# Side-chain replacements in a minibinder against Ac29

The target was Ac29, from Alphabaculovirus.

Target sequence: MYTSHKKNLNIAQQLYDITQAKRQLTIKQTHYERLKRITKDARELQEIEQQLHQIRMDFLKYSTTMF

Starting minibinder sequence: MNSSSRLWLTKEEEREFKKRLRFKRRLLRIVKRQERRIIRRLRRASKRERRRIRIQLIEVRIIKRLLRRNIALDKEWMEEVRRAA

This is the structural model for those sequences.
């Protein structure tokens, strides 16, 4: 049994990919939170809340099933 | 789980998220320990072995940096979720 160099590279690549995906989700979250604060129309607010919900669920999925 | 009027985490989701975060923090401590061991090995290595050990150090440092960033994102996200509640 060997702890291969390839396994370490795979872990680093997976961690990189997941971390970048999570970073993009936090950027999107900040954007929509800012839009929410200045939006008055109820329909637009509902759409913003749907996006925020999806972003939170995606982030949670990454954090509990992967990294 | 509940997609009704509020978009906050359930208590079960929060518990699982925190459990995973604690695991990653423990993993970071292990990675830091491995980094220190590799540095000590590098100082005592022959010229023939030194290149191989430097590669191991680079790999561990990449993992350490990525894990730190991943943990930081989790902490920021949790703060944002709490603030939105």
């Amino acid at each position: 049994m060997y702890t291969s160099h390839k396994k370490n590279l795979n872990i680093a690549q997976q961690l990189y990919d997941i971390t970048q995906a999570k970073r993009q989700l936090t950027i999107k979250q900040t954007h929509y939170e800012r839009l929410k604060r200045i939006t008055k129309d109820a329909r637009e607010l509902q759409e913003i809340e749907q996006q925020l919900h999806q972003i939170r669920m995606d982030f949670l999925k990454y954090s509990t099933t992967m990294f | 789980m509940n997609s009704s009027s509020r978009l906050w985490l359930t208590k079960e989701e929060e518990r699982e998220f925190k459990k995973r975060l604690r695991f990653k923090r423990r993993l970071l401590r292990i990675v830091k320990r491995q980094e220190r061991r590799i540095i000590r090995r590098l100082r005592r290595a022959s010229k023939r072995e030194r290149r191989r050990i430097r590669i191991q150090l680079i790999e561990v440092r990449i993992i350490k940096r990525l894990l730190r960033r991943n943990i930081a994102l989790d902490k920021e996200w949790m703060e944002e979720v709490r603030r939105a509640a």

Every structure and every effect on binding reported here was computed, not measured.

## 1. E59L/W77R

In the E59L/W77R variant, predicted recognition of the target was poorer than in the starting design. Both positions lay in binder helix 2. L59 traded a hydrogen bond to target H5 for packing against H5 and N8. W77 had covered target R56, F59 and L60, whereas R77 kept only F59 and hydrogen-bonded to target Q29. Either the lost bond or the reduced nonpolar cover could have been responsible. The starting sequence remained the working design.

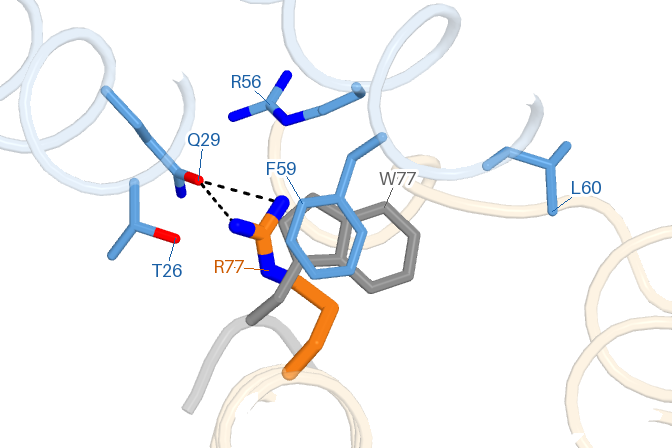
W77R near target Q29, R56, F59 and L60, with the old side chain gray, the new one orange and target residues blue. Dashes in these pictures mark polar contacts in a single prediction; some don't hold up in repeat predictions, and the text doesn't count them.

## 2. N70D/L73E

The consequence of N70D/L73E was weaker predicted binding. In helix 2, N70 had packed against target L15 and F67 and hydrogen-bonded to T19 and K22, while binder L73 lay across target T19, K22 and R23. The new carboxylates each made only a salt bridge, D70 with target K22 and E73 with target R23. Charge pairing apparently did not repay the lost packing and hydrogen bonds.

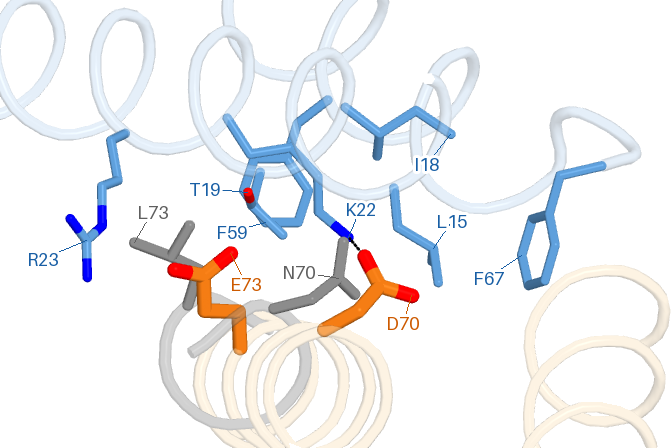
N70D/L73E beside target L15, T19, K22, R23 and F67.

## 3. E16Y/N70H

Computed affinity diminished with E16Y/N70H relative to the working design. In helix 1, Y16 touched target T64 as the glutamate had. H70 kept target L15 and hydrogen bonding to K22 but gave up T19 and F67, and binder W77 lost target L60. The imidazole may have fitted this site less well than the smaller amide, although its effect was not isolated.

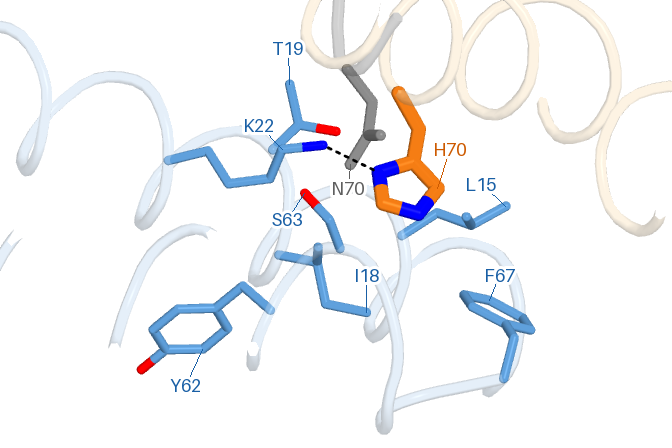
N70H among target L15, T19, K22 and F67.

## 4. E59D/W77F

With E59D/W77F in place, the binder was predicted to bind better. The shorter D59 preserved the hydrogen bond to target H5 and added packing against N8. F77 still covered target R56 and F59, though not L60. Binder I55, L66 and N70 gained packing on target H5, A12 and T19, respectively, while binder E16 left target T64. Smaller side chains of the same chemical class may have let helix 2 settle more closely. This variant became the working design.

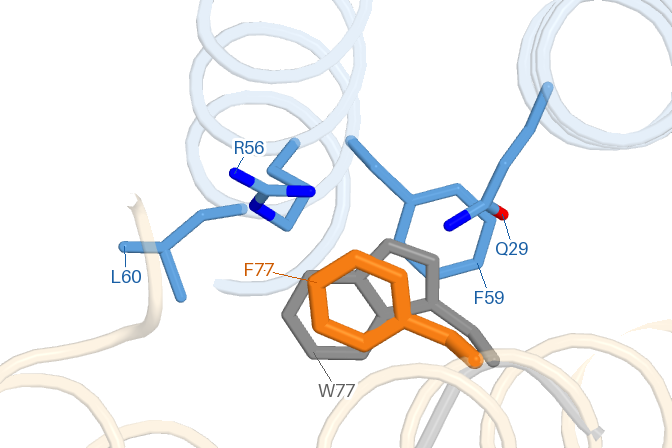
W77F against target Q29, R56, F59 and L60.

## 5. L7K/D59L/I63S

Modelled recognition was poorer in the L7K/D59L/I63S variant. L7, in the binder's N-terminal loop, had only grazed target R56, and K7 made no lasting contact. In helix 2, L59 lost the hydrogen bond to target H5, and S63 lost the isoleucine's packing against target N8 and A12. Binder L66 also left A12, suggesting a looser hold on this end of the target helix.

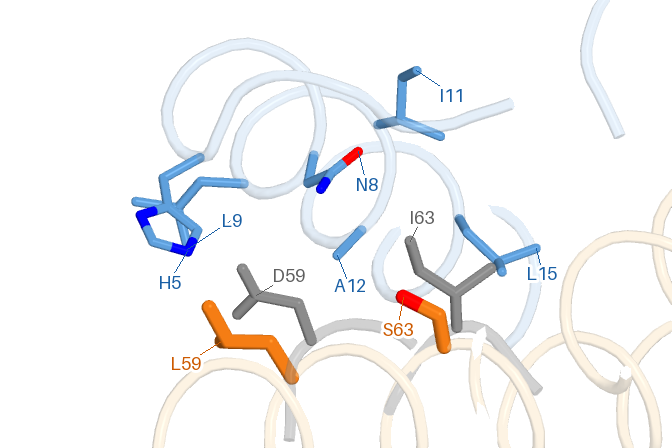
D59L/I63S facing target H5, N8, L9, A12 and L15.

## 6. L27I/N70R/D74I

L27I/N70R/D74I greatly worsened predicted binding and changed the pose. N70 had engaged target L15, T19, K22 and F67, and binder D74, one turn further along, had formed a salt bridge with K22. Neither R70 nor I74 held a steady contact, while I27 in helix 1 newly met target Y32 and E47. Removing an acid and adding a positive charge near target K22 probably disfavored the original arrangement.

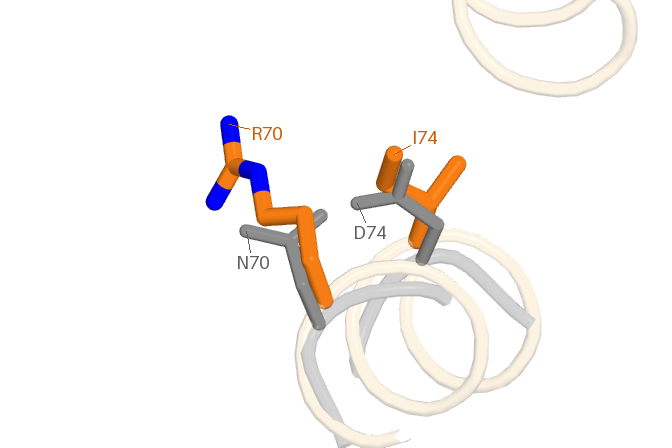
N70R/D74I with the old binder laid onto the new pose, where no target residue is near enough to be drawn.

## 7. L7G/N70L/E80M

L7G/N70L/E80M roughly retained the working design's predicted affinity. L70 gave up the asparagine's hydrogen bonds but packed against target I18, K22 and F67. In helix 2, M80 removed a negative charge near target E33 and touched Q29, while binder G7 stayed marginal. Nonpolar packing may have offset the lost polar bonds. The replacements were not carried forward.

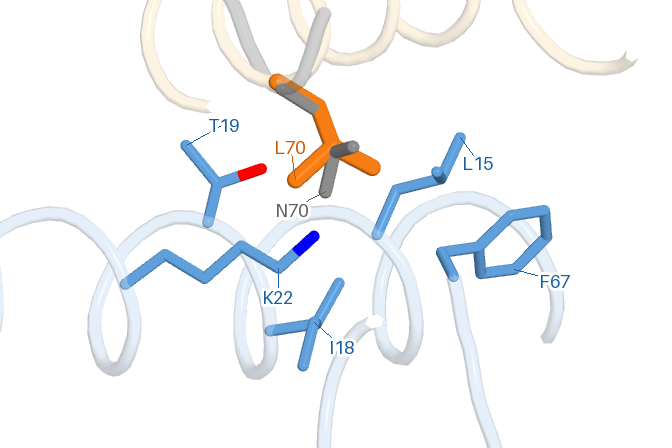
N70L among target L15, I18, T19, K22 and F67.

## 8. L7F/R20S/F77I

With L7F/R20S/F77I, the binder was expected to bind far worse. R20 in helix 1 had hydrogen-bonded to the backbone of target M66; the shorter S20 bonded to that of target S63 instead, and binder K24 lost its hold on target F67. I77 kept target F59 but lost R56, which binder F7 only brushed. Loosening at the target's C-terminus and removal of the ring at position 77 were both plausible causes.

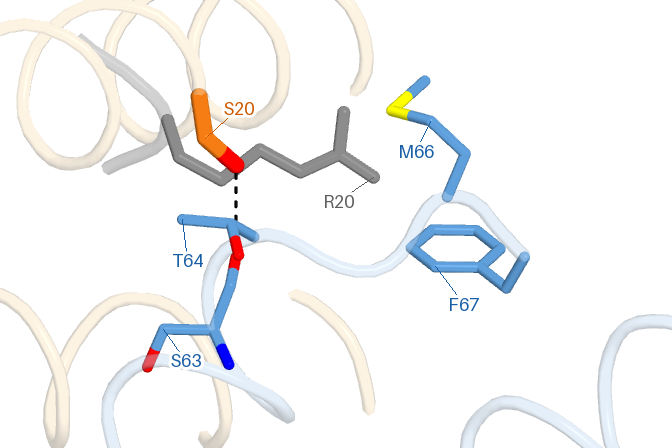
R20S beside target S63, T64, M66 and F67.

## 9. R6Y/R20L/R83N

In the R6Y/R20L/R83N variant, predicted recognition was far poorer. Y6 in the loop gained contacts with target E49 and R56, and position 83 in helix 2 remained off the interface. L20 packed against target T64 but could not donate a side-chain hydrogen bond to M66. Binder K24 lost its bond to the target F67 backbone, and binder N70 its packing on T19 and F67. These losses apparently outweighed the new loop contacts.

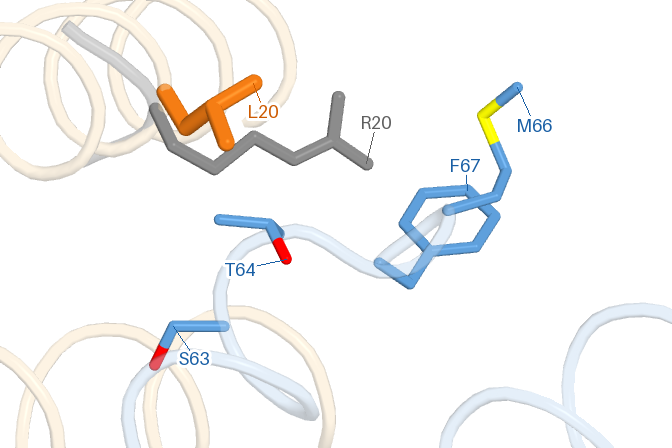
R20L beside target S63, T64, M66 and F67.

## 10. R52N/R69I

Predicted binding held about level after R52N/R69I, both in helix 2. N52 gained a contact with target M1, and I69 rested on target T19 as the arginine had, suggesting that position 69 needed no charge. Elsewhere, binder E16 regained target T64, while binder N70 shifted its packing toward target K22 and lost F67. The working design was unchanged.

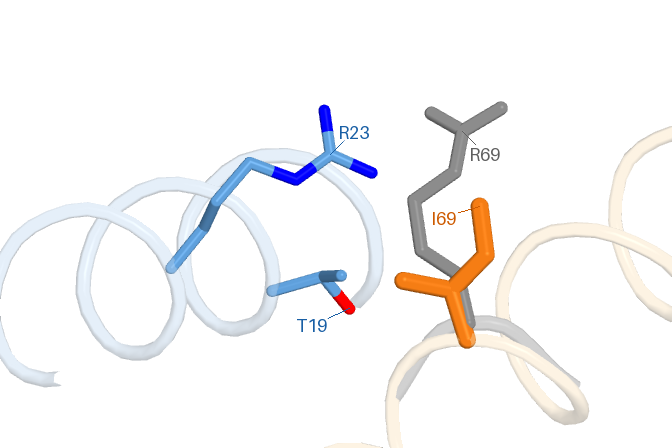
R69I next to target T19 and R23.

## 11. R20D/L73I

Computed affinity fell sharply with R20D/L73I. D20 touched target S63 but lost the bond to the M66 backbone, as expected of a short side chain lacking a donor. The β-branched I73 kept target K22, R23 and F59 but not T19. Binder K24 released target F67, and binder N70 lost its hydrogen bond to target K22. Once again, replacing R20 coincided with fewer ties to the target's C-terminus.

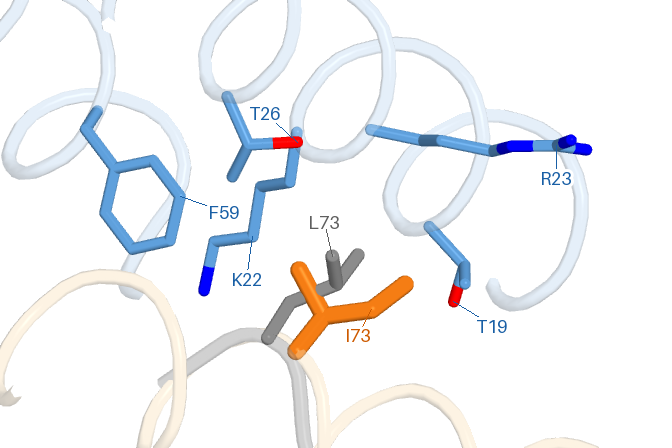
L73I against target T19, K22, R23 and F59.

## 12. L73D/F77D/E80S

With L73D/F77D/E80S in place, the binder was predicted to bind far worse. No reliable pose emerged, so new contacts could not be assigned. L73 and F77 had together covered target T19, K22, R23, R56 and F59. Short, charged aspartates are costly to bury and presumably could not replace that nonpolar surface.

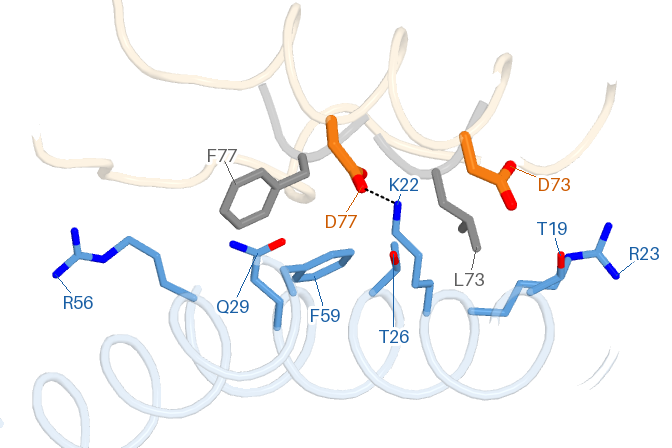
L73D/F77D with target T19, K22, R23, R56 and F59.

## 13. L66W/L73H

Modelled recognition was much poorer in the L66W/L73H variant. In helix 2, W66 kept target L15 and Y16 but exchanged A12 for T19. Binder H73 and R69 both lost T19. The bulky indole may have crowded its neighbors, and the more polar histidine may have been a poor substitute for leucine.

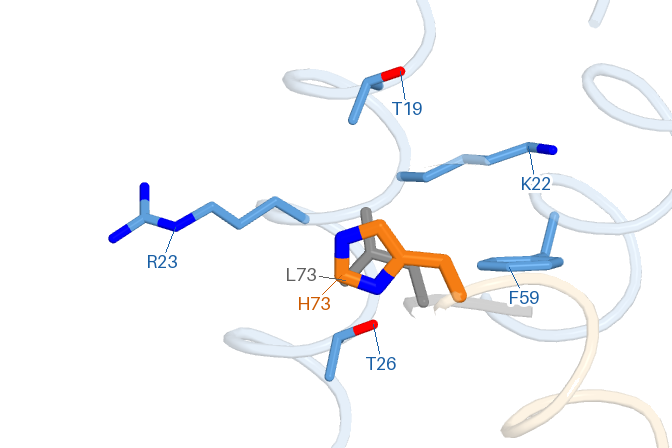
L73H against target T19, K22, R23 and F59.

## 14. N70F/E80H

The consequence of N70F/E80H was much weaker predicted binding. The complex could not be placed with confidence, leaving no new contacts to explain the result. A rigid phenyl ring may have been too large for the space among target L15, T19, K22 and F67 that had accepted leucine, but a contribution from E80H could not be excluded.

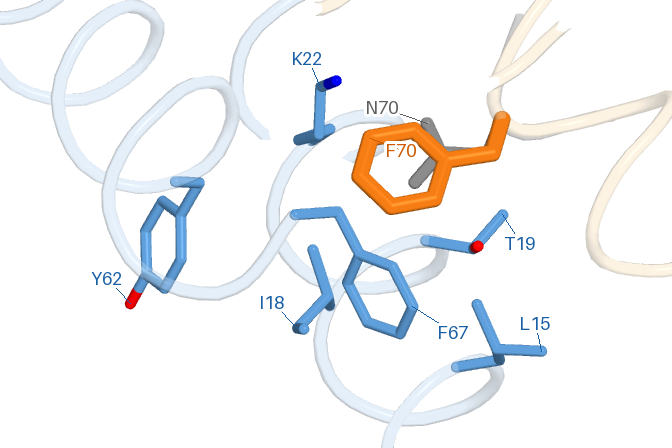
N70F with target L15, I18, T19, K22, Y62 and F67.

## 15. L7G/N70L

Predicted affinity was essentially retained with L7G/N70L. G7 made no steady contact, and L70 packed against target K22 and F67 without the asparagine's hydrogen bonds. Binder E16 and I63 gained target T64 and I11, respectively, perhaps compensating. The similar outcome in trial 7 implied that E80M had mattered little there. Neither replacement was kept.

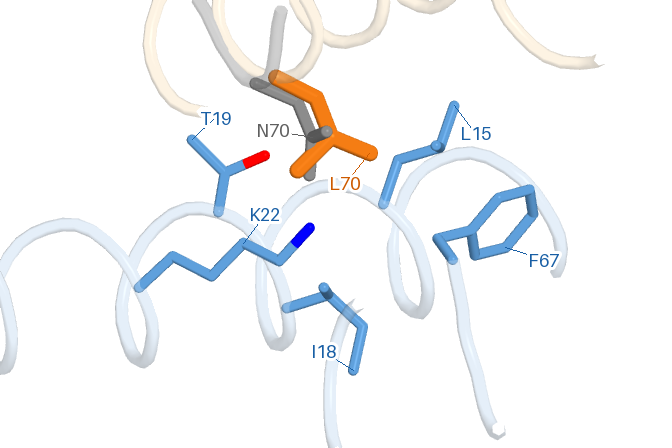
N70L beside target L15, I18, T19, K22 and F67.

## 16. K24H/R52Y/L66R

Carrying K24H/R52Y/L66R, the binder was expected to bind much worse. H24 lost the lysine's packing and backbone hydrogen bond with target F67, while Y52 reached target M1. R66 hydrogen-bonded to the backbone of target A12 but put a charged side chain against L15 and Y16, probably a poor match for that largely nonpolar patch. Binder N70 also lost packing on target L15 and T19.

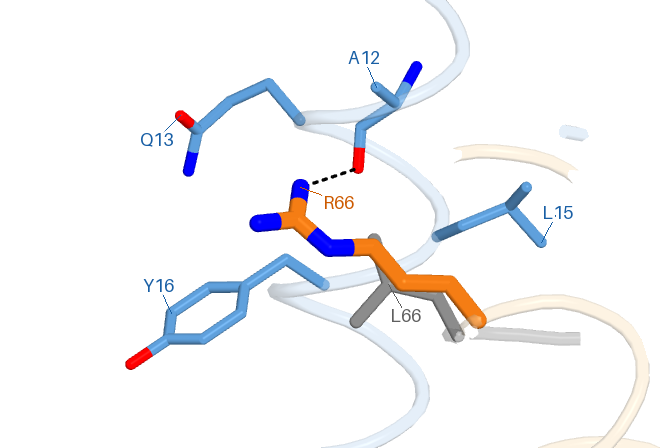
L66R facing target A12, Q13, L15 and Y16.

## 17. R6H/L7G/W8R

In the R6H/L7G/W8R variant, predicted recognition was better. All three loop residues had only skimmed target R56; H6 and G7 remained marginal, and R8 made no lasting contact. Binder F77 gained target L60, while binder L73 lost target F59. These small shifts did not clearly explain the gain, and no single replacement could be credited. All three entered the working design.

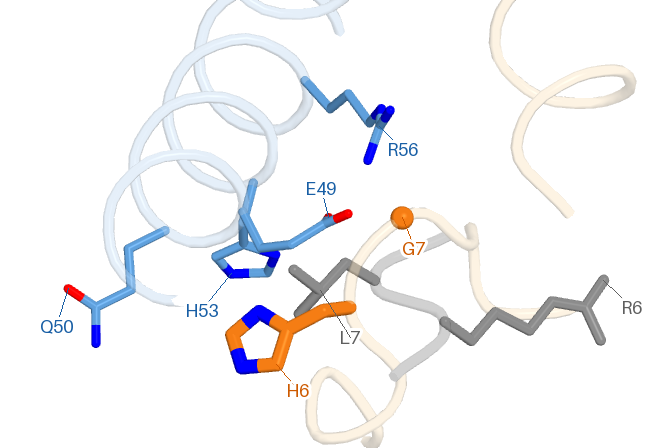
R6H/L7G near target E49, Q50, H53 and R56.

## 18. R41E/R69F

R41E/R69F left predicted binding about the same. Position 41 in helix 1 lay off the interface before and after. F69 kept target T19 and added R23, and binder S4 reached target M57. The extra packing brought no evident benefit, consistent with a permissive position 69, and the pair was not adopted.

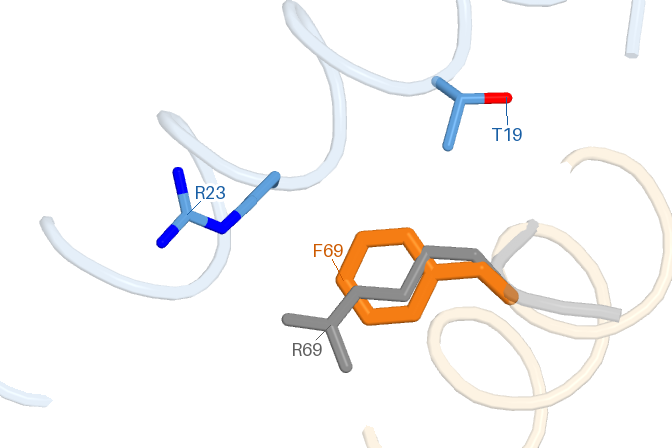
R69F next to target T19 and R23.

## 19. L66M/L73M

With L66M/L73M, computed affinity dropped far below that of the working design. M66 lost target A12, and M73 lost target T26. Binder L9 and F77 both left target L60, and binder N70 left target L15. Because methionine is also nonpolar, the result suggested that leucine's branched shape mattered at one or both positions.

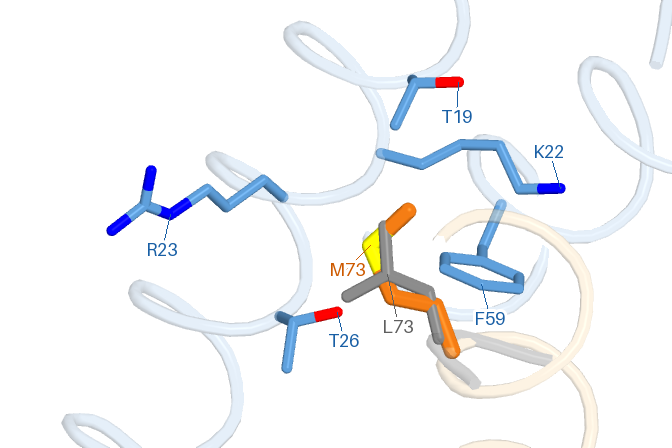
L73M against target T19, K22, R23 and T26.

## The final design

The best design, from trial 17, carried R6H/L7G/W8R/E59D/W77F. It was predicted to bind far better than the starting design, and its interface was modelled with confidence.

Final sequence: MNSSSHGRLTKEEEREFKKRLRFKRRLLRIVKRQERRIIRRLRRASKRERRRIRIQLIDVRIIKRLLRRNIALDKEFMEEVRRAA

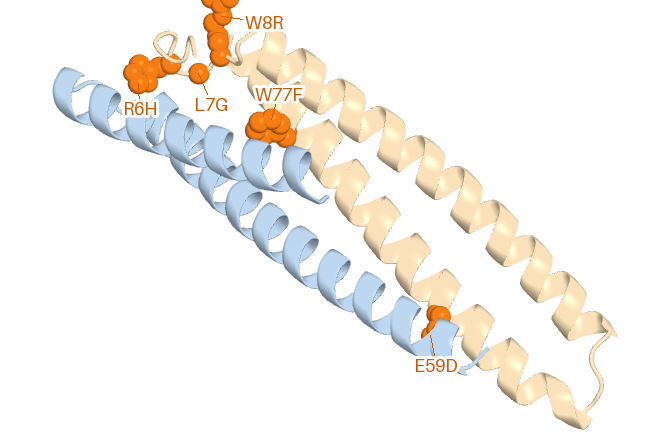
The final complex, with the target pale blue, the binder pale orange and side chains that differ from the start as orange spheres.

## What the predictions favored against Ac29

Because replacements were always combined, preferences at single positions were inferred. The predictions favored a closely fitted nonpolar stripe on binder helix 2: I63 on target N8 and A12, L66 on target A12, L15 and Y16, L73 on target T19, K22, R23 and T26, and F77 on target R56, F59 and L60. Variants with polar or charged residues along this stripe fared worse, as did those with other nonpolar residues in place of the leucines or F77.

The favored polar anchors were a short acid at binder position 59 for target H5, D74 for target K22, and the long, basic donors R20 and K24 for the backbone of target M66 and F67. Binder position 70 accepted asparagine or leucine, whereas charged or aromatic residues there appeared only in poorer variants. Binder positions 41, 52 and 69 tolerated change, and the favored N-terminal loop made little direct contact. Above all, the predictions argued against sacrificing the leucine packing or the hold on the target's C-terminus for new salt bridges or peripheral contacts.